# Stepwise substitutions in a minibinder against a Verrucomicrobiae 3D domain-containing protein

Target, a 3D domain-containing protein from Verrucomicrobiae: MACRPLLTALLAAASSACFCSCSSTTSLADAKVHKTGSGRSQIDNAKYYKVRTTAYSHVEADSLKYGRASAEGGNLQYGMFRSAASDWSVFPLGTVFKIEGLPYTYRIDDYGSALVGTKTIDLYKPDMAGISEWGARNVRIKVIKWGSYGDSLAILGDRVSYPHVRTMVESIRRNLRG

Starting minibinder, 73 residues: VPTFSDENDRRIARLYTIADKLKAARNDPGKRALAQAEIDELNAEDFRDYLQAAKQVFASRGLPLPPVENPRQ

Co-folded model of the target and the binder:
Amino acid sequence: MACRPLLTALLAAASSACFCSCSSTTSLADAKVHKTGSGRSQIDNAKYYKVRTTAYSHVEADSLKYGRASAEGGNLQYGMFRSAASDWSVFPLGTVFKIEGLPYTYRIDDYGSALVGTKTIDLYKPDMAGISEWGARNVRIKVIKWGSYGDSLAILGDRVSYPHVRTMVESIRRNLRG
Amino acid sequence: VPTFSDENDRRIARLYTIADKLKAARNDPGKRALAQAEIDELNAEDFRDYLQAAKQVFASRGLPLPPVENPRQ
């Protein structure tokens, strides 16, 4: 699948007012840390970040026709190694992180239009109960491996007919020049 | 171990790095040999303690588990 369906973004807007409203609460300090470098090498001594998180599922009505496919093209994971979604200009495809206090390892392998322009990470859950239990919350994450703008552009480049994809591509290219 | 979770995190990050190199090198025998040497080095240290993580990381990346050279312990 070329990307997570826009239905997630549409129903995220309809079913998750918290996506829209919660995304806007990302702190300026978090924004500075996340926006300053391609591949995040410029912030190596600041491995921990305060990040707003939400949750999503492939079982939401707008996602049913895509099944468990991530925007990267693999299957969404929910074991000790879990899928997450982001604006890839902020947390690039392949970024691996841990949430303080949780034993799971998360990897960015997905995106959604509601996340573009935000510092919010959307955590994959296999069911609606998990979404409700998580809600929306600020967490401290440890980035253990930064993802790749190159890998991100390789996937996004075939999808630039979508406005939110063009926005991510432009932001990534701006970050690479900086 | 004052950074026990940090050491496990570094091992996991290294597994993802090796997986990325294997995907990039699938048509280049020289680069594949270099990536395999990194796996062998990890195996000589303590790869067995992280074998389950390696299986999950490589499977999630669409890669087979690389051969384990000389698993004598």
């Amino acid at each position: 699948m070329a990307c997570r369906p826009l239905l997630t973004a549409l129903l995220a807007a309809a079913s998750s007012a918290c996506f829209c409203s919660c995304s806007s609460t990302t702190s300026l300090a978090d924004a500075k840390v996340h926006k300053t470098g391609s591949g995040r090498s410029q912030i190596d001594n600041a491995k921990y970040y305060k990040v707003r998180t939400t949750a999503y599922s492939h079982v939401e009505a707008d996602s049913l026709k895509y099944g468990r496919a991530s925007a990267e093209g693999g299957n969404l994971q929910y074991g000790m190694f879990r899928s997450a979604a982001s604006d890839w200009s902020v947390f690039p495809l392949g970024t691996v992180f841990k949430i303080e206090g949780l034993p799971y390892t998360y990897r960015i392998d997905d995106y959604g239009s509601a996340l573009v322009g935000t510092k919010t990470i959307d955590l994959y859950k296999p069911d609606m109960a998990g979404i409700s239990e998580w809600g929306a919350r600020n967490v401290r994450i440890k980035v253990i491996k930064w993802g790749s703008y190159g890998d991100s552009l390789a996937i996004l480049g075939d999808r630039v007919s979508y406005p939110h994809v063009r926005t991510m591509v432009e932001s990534i290219r701006r970050n690479l020049r900086g | 171990v004052p950074t026990f979770s940090d050491e496990n995190d570094r091992r996991i990050a290294r597994l993802y790095t090796i997986a990325d190199k294997l995907k990039a090198a699938r048509n280049d025998p020289g680069k594949r040999a270099l990536a395999q040497a990194e796996i062998d080095e990890l195996n000589a240290e303590d790869f067995r303690d992280y074998l389950q993580a390696a299986k999950q990381v490589f499977a999630s990346r669409g890669l087979p588990l690389p051969p384990v050279e000389n698993p004598r312990q």

The site is a patch of target strands where nonpolar F81, V96 and I144 lie among basic K98, R107, K142 and K145. The starting binder meets it with helices 1 and 3. Nothing here comes from measurement: every structure and outcome is predicted. Each step is compared with the parent, the best design up to that point.

## 1. Positions 9 and 16

The substitutions are D to E at position 9 and Y to N at position 16, both in helix 1. Binder D9 forms salt bridges with target K98 and K142 and rests against I144. Binder Y16 lies across target F81, V96, R107 and K145.

All told, the variant is predicted to bind far more weakly, and the parent stays. The binder can no longer be placed reliably on the target. Losing a broad aromatic surface or displacing a carboxylate could each be responsible, and this step cannot separate them.

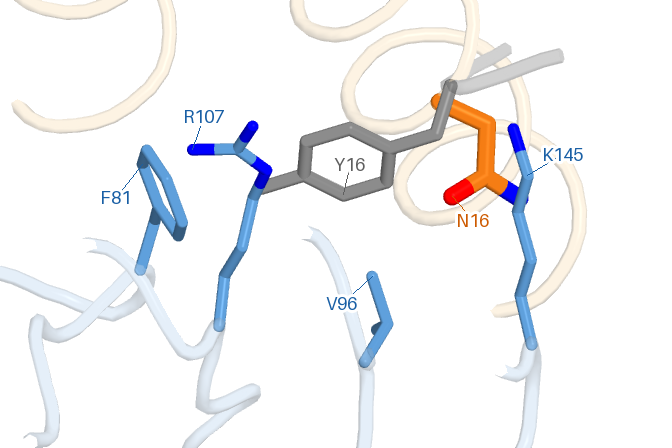
Y to N at position 16 with target F81, V96, R107 and K145, showing the old side chain in gray, the new in orange and target residues in blue. Throughout, dashed lines are the polar contacts of just the one model drawn; some don't hold up in repeat predictions, and the text doesn't count them.

## 2. Position 6

The substitution is D to P at position 6, in helix 1, where the aspartate forms a salt bridge with target K142.

Proline is expected to render the binder far less potent at binding than the parent, and it is dropped. No dependable binding geometry emerges. Proline removes both the charge and the backbone NH, so the cause could be the lost salt bridge, a disturbed helix, or both.

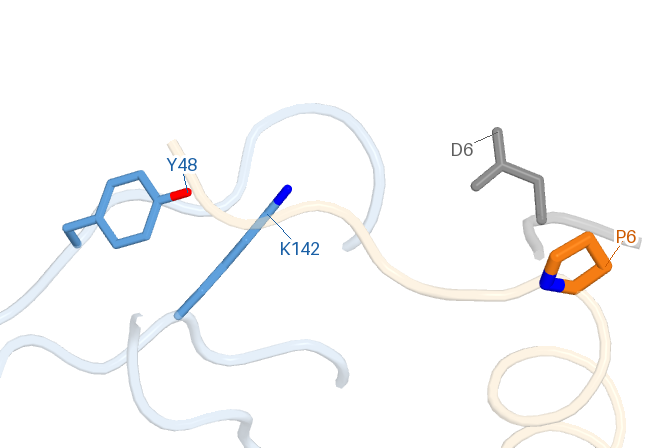
D to P at position 6, with target Y48 and K142.

## 3. Position 9

D to E at position 9 now comes alone. The parent's aspartate pairs with target K98 and K142, next to I144.

Swapped into the parent, the change severely impairs predicted binding and is not kept. The binder's placement is again uncertain. Glutamate preserves the charge but adds a methylene, which suggests that the carboxylate's reach matters here. This substitution is enough to account for step 1, leaving the effect of asparagine at 16 unknown.

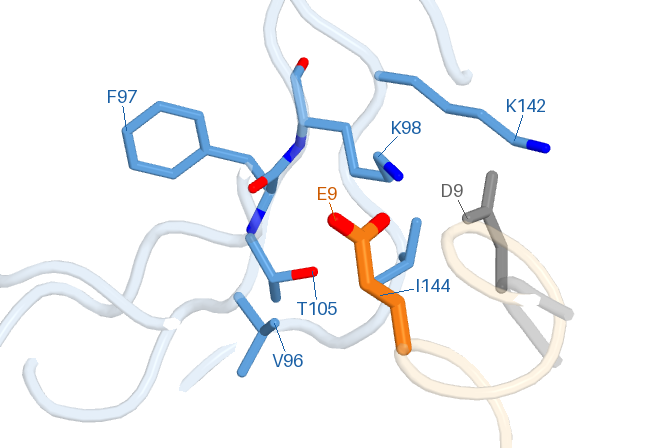
D to E at position 9, overlaid on the parent's pose, with target residues including K98, K142 and I144.

## 4. Positions 50 and 61

Helix 3 takes Y to F at position 50 and R to H at position 61. Binder Y50 has no consistent target contact. Binder R61 forms a salt bridge with target E72 but also lies against the like-charged target R107.

The predicted call on this pair: no real difference, so the parent stays. F50 makes no lasting contact either, and H61 only grazes target R107. Histidine may trade an attraction for relief from a repulsion, or the two substitutions may offset each other.

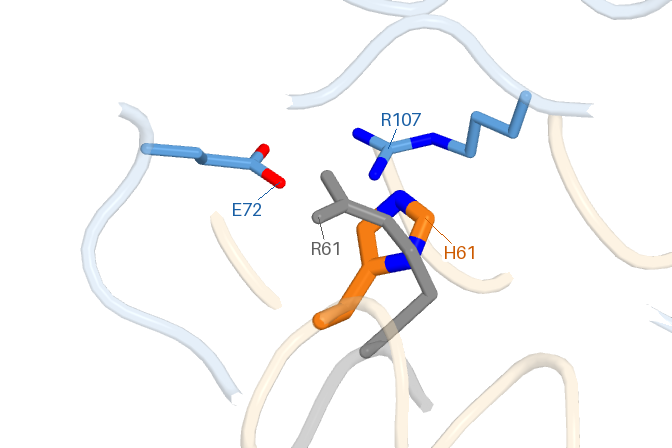
R to H at position 61, with target E72 and R107.

## 5. Position 50

Y to F at position 50 comes alone, removing a hydroxyl from a helix 3 residue that does not engage the target.

All told, this variant is computed to bind more strongly, and it becomes the parent. F50 still has no stable target contact, but the binder shifts. Binder F4 now meets target I99, I141 and K142, binder Q56 and V57 leave target F81, and the charge of binder R61 no longer sits near target R107. The effect appears indirect, perhaps through altered packing within the binder. In hindsight, histidine at 61 seems to cancel this gain in step 4.

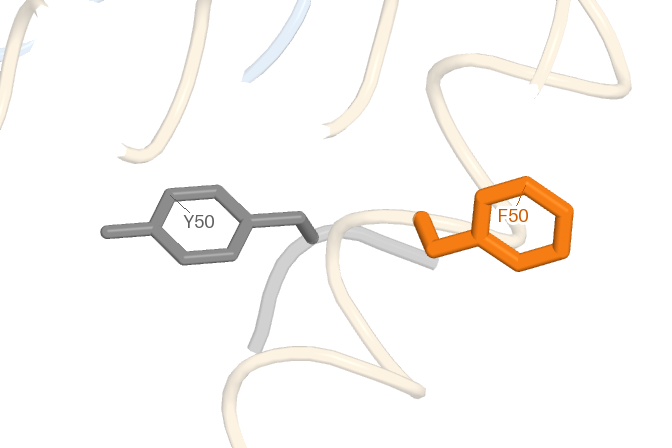
Y to F at position 50, with the earlier binder overlaid on the variant's pose and no target residue near enough to draw.

## 6. Positions 23 and 61

The substitutions are K to H at position 23, in helix 1, and R to H at position 61, in helix 3. Binder K23 has no regular target partner, and R61 now only brushes target G73.

The pair is predicted to render the binder far more potent at binding than the parent, and both are carried forward. H23 stays out of steady contact, while H61 settles against target D151. Binder Q56 gains contact with target Q77 and hydrogen bonds to D109 and the R82 backbone.

Shedding positive charge may ease the approach to a basic site. This design differs from the step 4 variant only at position 23, so H23 matters, at least alongside H61, although no direct contact explains why.

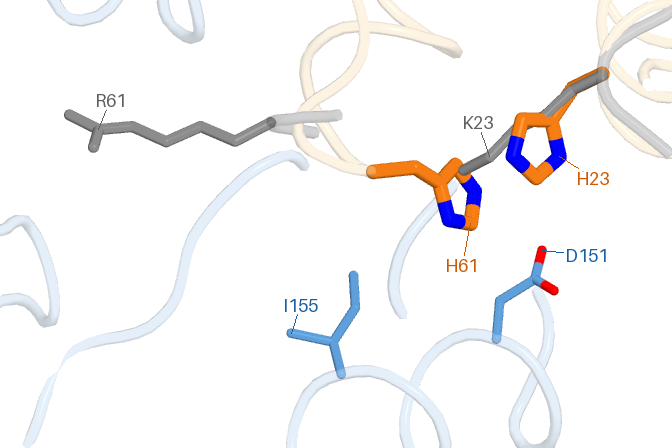
R to H at position 61 and K to H at position 23, with target D151 and I155 and the earlier binder overlaid on the variant's pose.

## 7. Positions 8 and 12

Helix 1 takes N to D at position 8 and I to A at position 12. Binder N8 skims target K98, and binder I12 sits against target F81 and I144.

Swapped into the parent, the changes boost modelled binding, giving a new parent. D8 has no persistent contact, and A12 only just reaches target T105 and I144. Binder Y16 exchanges target K145 for T105, while binder V57 and S60 pick up target R107 and D109, respectively. A smaller residue at 12 may let the helices settle differently, and an added acid may suit the nearby lysines. Neither substitution can be credited alone.

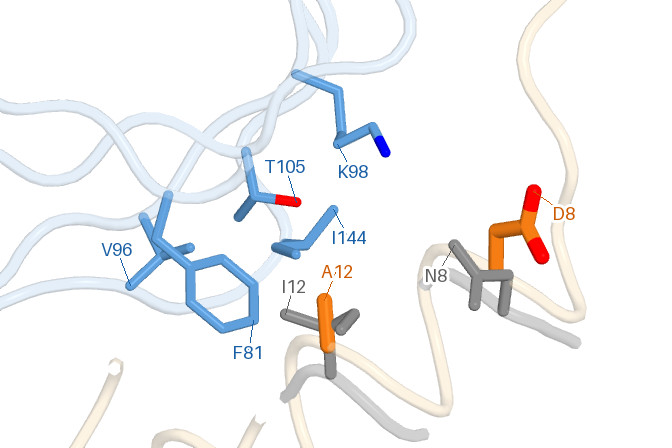
I to A at position 12 and N to D at position 8, with target F81, V96, K98, T105 and I144.

## 8. Position 59

The substitution is A to G at position 59, in helix 3, where the alanine rests on target N75.

The computed call for glycine: about the same, and A59 stays. G59 makes a backbone hydrogen bond to target N75. That bond may compensate for the missing methyl group and glycine's poorer helix propensity.

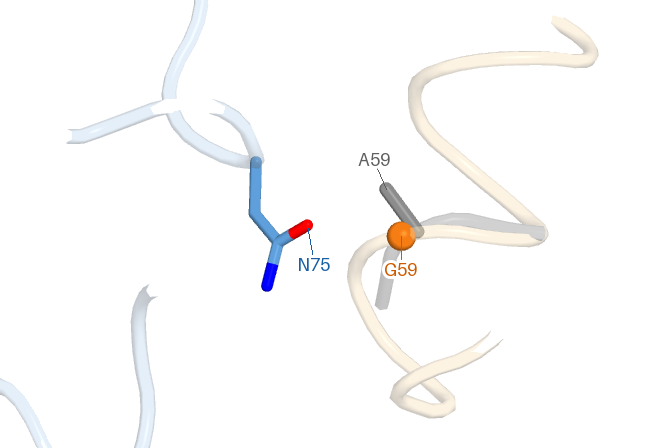
A to G at position 59, with target N75.

## 9. Position 2

The substitution is P to L at position 2, in the binder's N-terminal loop. The proline has only glancing contact with target E100 and G101.

All told, the leucine variant is expected to bind about as well as the parent, which is retained. L2 finds no steady partner, suggesting that this peripheral position contributes little with either residue.

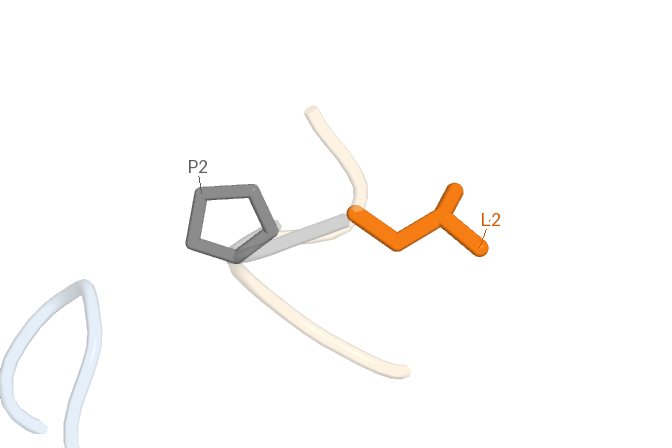
P to L at position 2, with the earlier binder overlaid on the variant's pose and no target residue near enough to draw.

## 10. Position 15

The substitution is L to A at position 15, in helix 1. The leucine makes only marginal contact with target F81.

Alanine is predicted to leave the binder far less potent at binding than the parent, so L15 stays. A15 has no consistent target contact, and losses appear elsewhere: binder Y16 leaves target T105, binder D49 leaves target F81, and binder Q56 loses its hydrogen bond to the target R82 backbone. Because both interface helices are affected, leucine probably helps hold them in position.

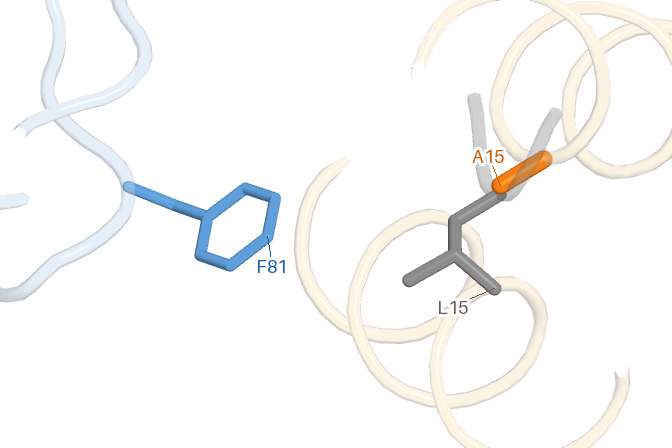
L to A at position 15, with target F81.

## 11. Positions 49 and 59

Helix 3 takes D to G at position 49 and A to D at position 59. Binder D49 lies against target F81, and binder A59 against target N75.

Swapped into the parent, the pair sharply impairs computed binding and is discarded. The complex has no reliable arrangement. Glycine may loosen the helix, or aspartate may fit poorly where the smaller alanine and glycine are both accepted. Their separate effects are unresolved.

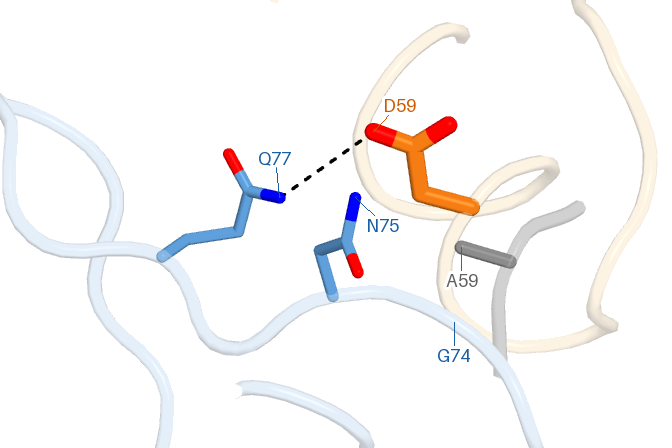
A to D at position 59, with target G74, N75 and Q77.

## 12. Position 53

The substitution is A to I at position 53, in helix 3, where the alanine lightly touches target F81.

The predicted call for isoleucine: essentially no difference, and the parent stands. I53 makes fuller contact with target F81, but binder Y16 loses target T105. The extra nonpolar contact may be offset by a poorer fit nearby.

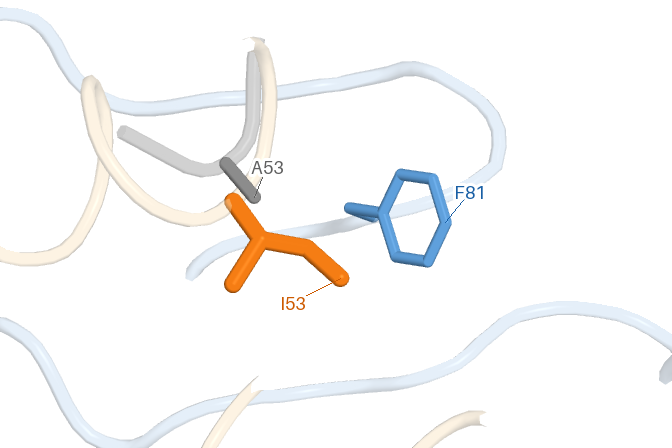
A to I at position 53, with target F81.

## 13. Position 6

The substitution is D to M at position 6. In the current parent, this helix 1 aspartate still pairs with target K142.

All told, the methionine variant is modelled as binding far more weakly, and D6 stays. No trustworthy bound structure results. Methionine suits helices yet fares as proline does, so loss of the salt bridge is the simplest explanation for both.

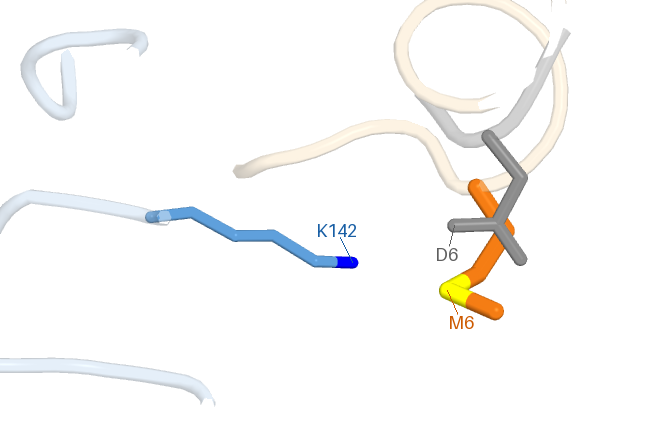
D to M at position 6, with target K142.

## 14. Positions 15 and 49

The substitutions are L to F at position 15, in helix 1, and D to T at position 49, in helix 3. Binder L15 grazes target F81, while D49 rests against it.

The pair is expected to make the binder much less potent at binding than the parent, and neither is kept. F15 and T49 touch target F81 much as their predecessors do. Binder P2 gains contact with target G101, and binder Q56 loses its packing against target D109. These small changes do not explain so large a drop. A bulky ring or a β-branched helix residue might strain the binder's fold.

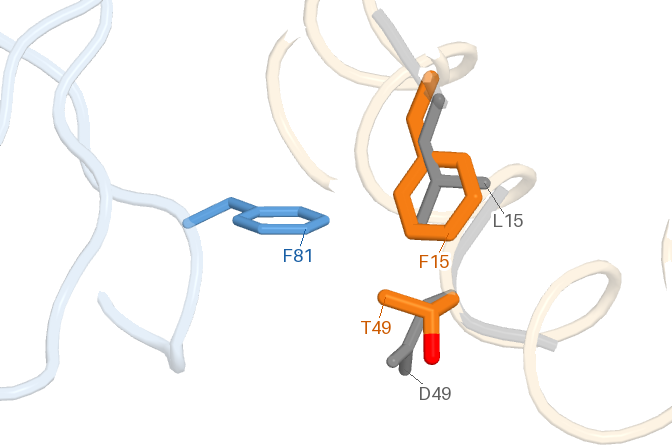
D to T at position 49 and L to F at position 15, with target F81.

## 15. Positions 17 and 20

Helix 1 takes T to V at position 17 and D to A at position 20. Binder T17 brushes target K145, and binder D20 forms a salt bridge with it.

Swapped into the parent, these changes greatly impair predicted binding, so the parent stays. The variant cannot be positioned with confidence. Losing the charge partner of K145 is a plausible cause, though valine may also contribute.

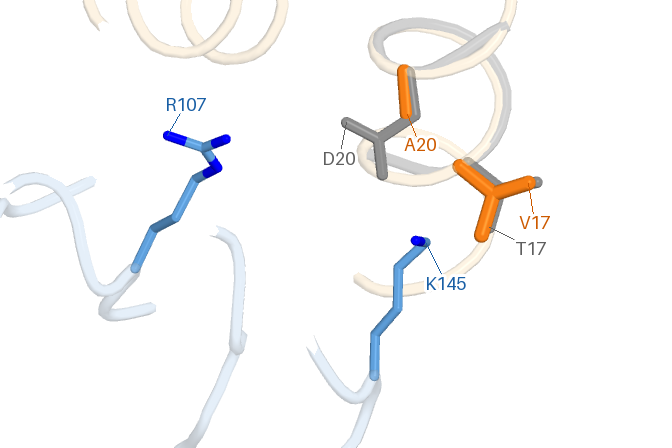
T to V at position 17 and D to A at position 20, overlaid on the parent's pose, with target R107 and K145.

## The resulting design

The best design comes from step 7 and is predicted to bind far better than the start, with a confidently modelled interface. It carries N to D at position 8, I to A at 12, K to H at 23, Y to F at 50 and R to H at 61.

Final sequence: VPTFSDEDDRRAARLYTIADKLHAARNDPGKRALAQAEIDELNAEDFRDFLQAAKQVFASHGLPLPPVENPRQ

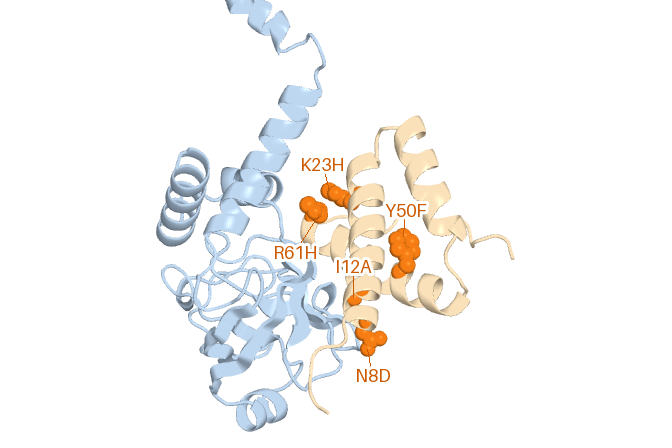
The whole final complex, with the target in pale blue, the binder in pale orange and side chains that differ from the start as orange spheres.

## What this target wants

The predictions favor an acidic helix 1, with binder D6 and D9 paired to target K142 and binder D20 to target K145. Position 9 prefers aspartate even over glutamate. Between these charges, small A13 meets target I144, and aromatic Y16 covers target F81, V96, T105 and R107. In the preceding loop, the ring of binder F4 lies against a patch that includes target Y48, I99 and I141.

Helix 3 offers a mostly polar face. Binder D49 and Q52 meet target F81, Q56 hydrogen bonds to target R82 and D109, S60 to target R68 and R107, and H61 rests on target D151. Position 59 accepts alanine or glycine. With little or no direct contact, the predictions also favor binder L15, F50, H23 alongside H61, and D8 together with A12.

They argue against removing the acid at 6, lengthening it at 9 or trimming L15 to alanine. The paired changes at 17 and 20, 49 and 59, and 15 and 49 are also disfavored, while larger nonpolar residues at 2 or 53 bring no predicted gain.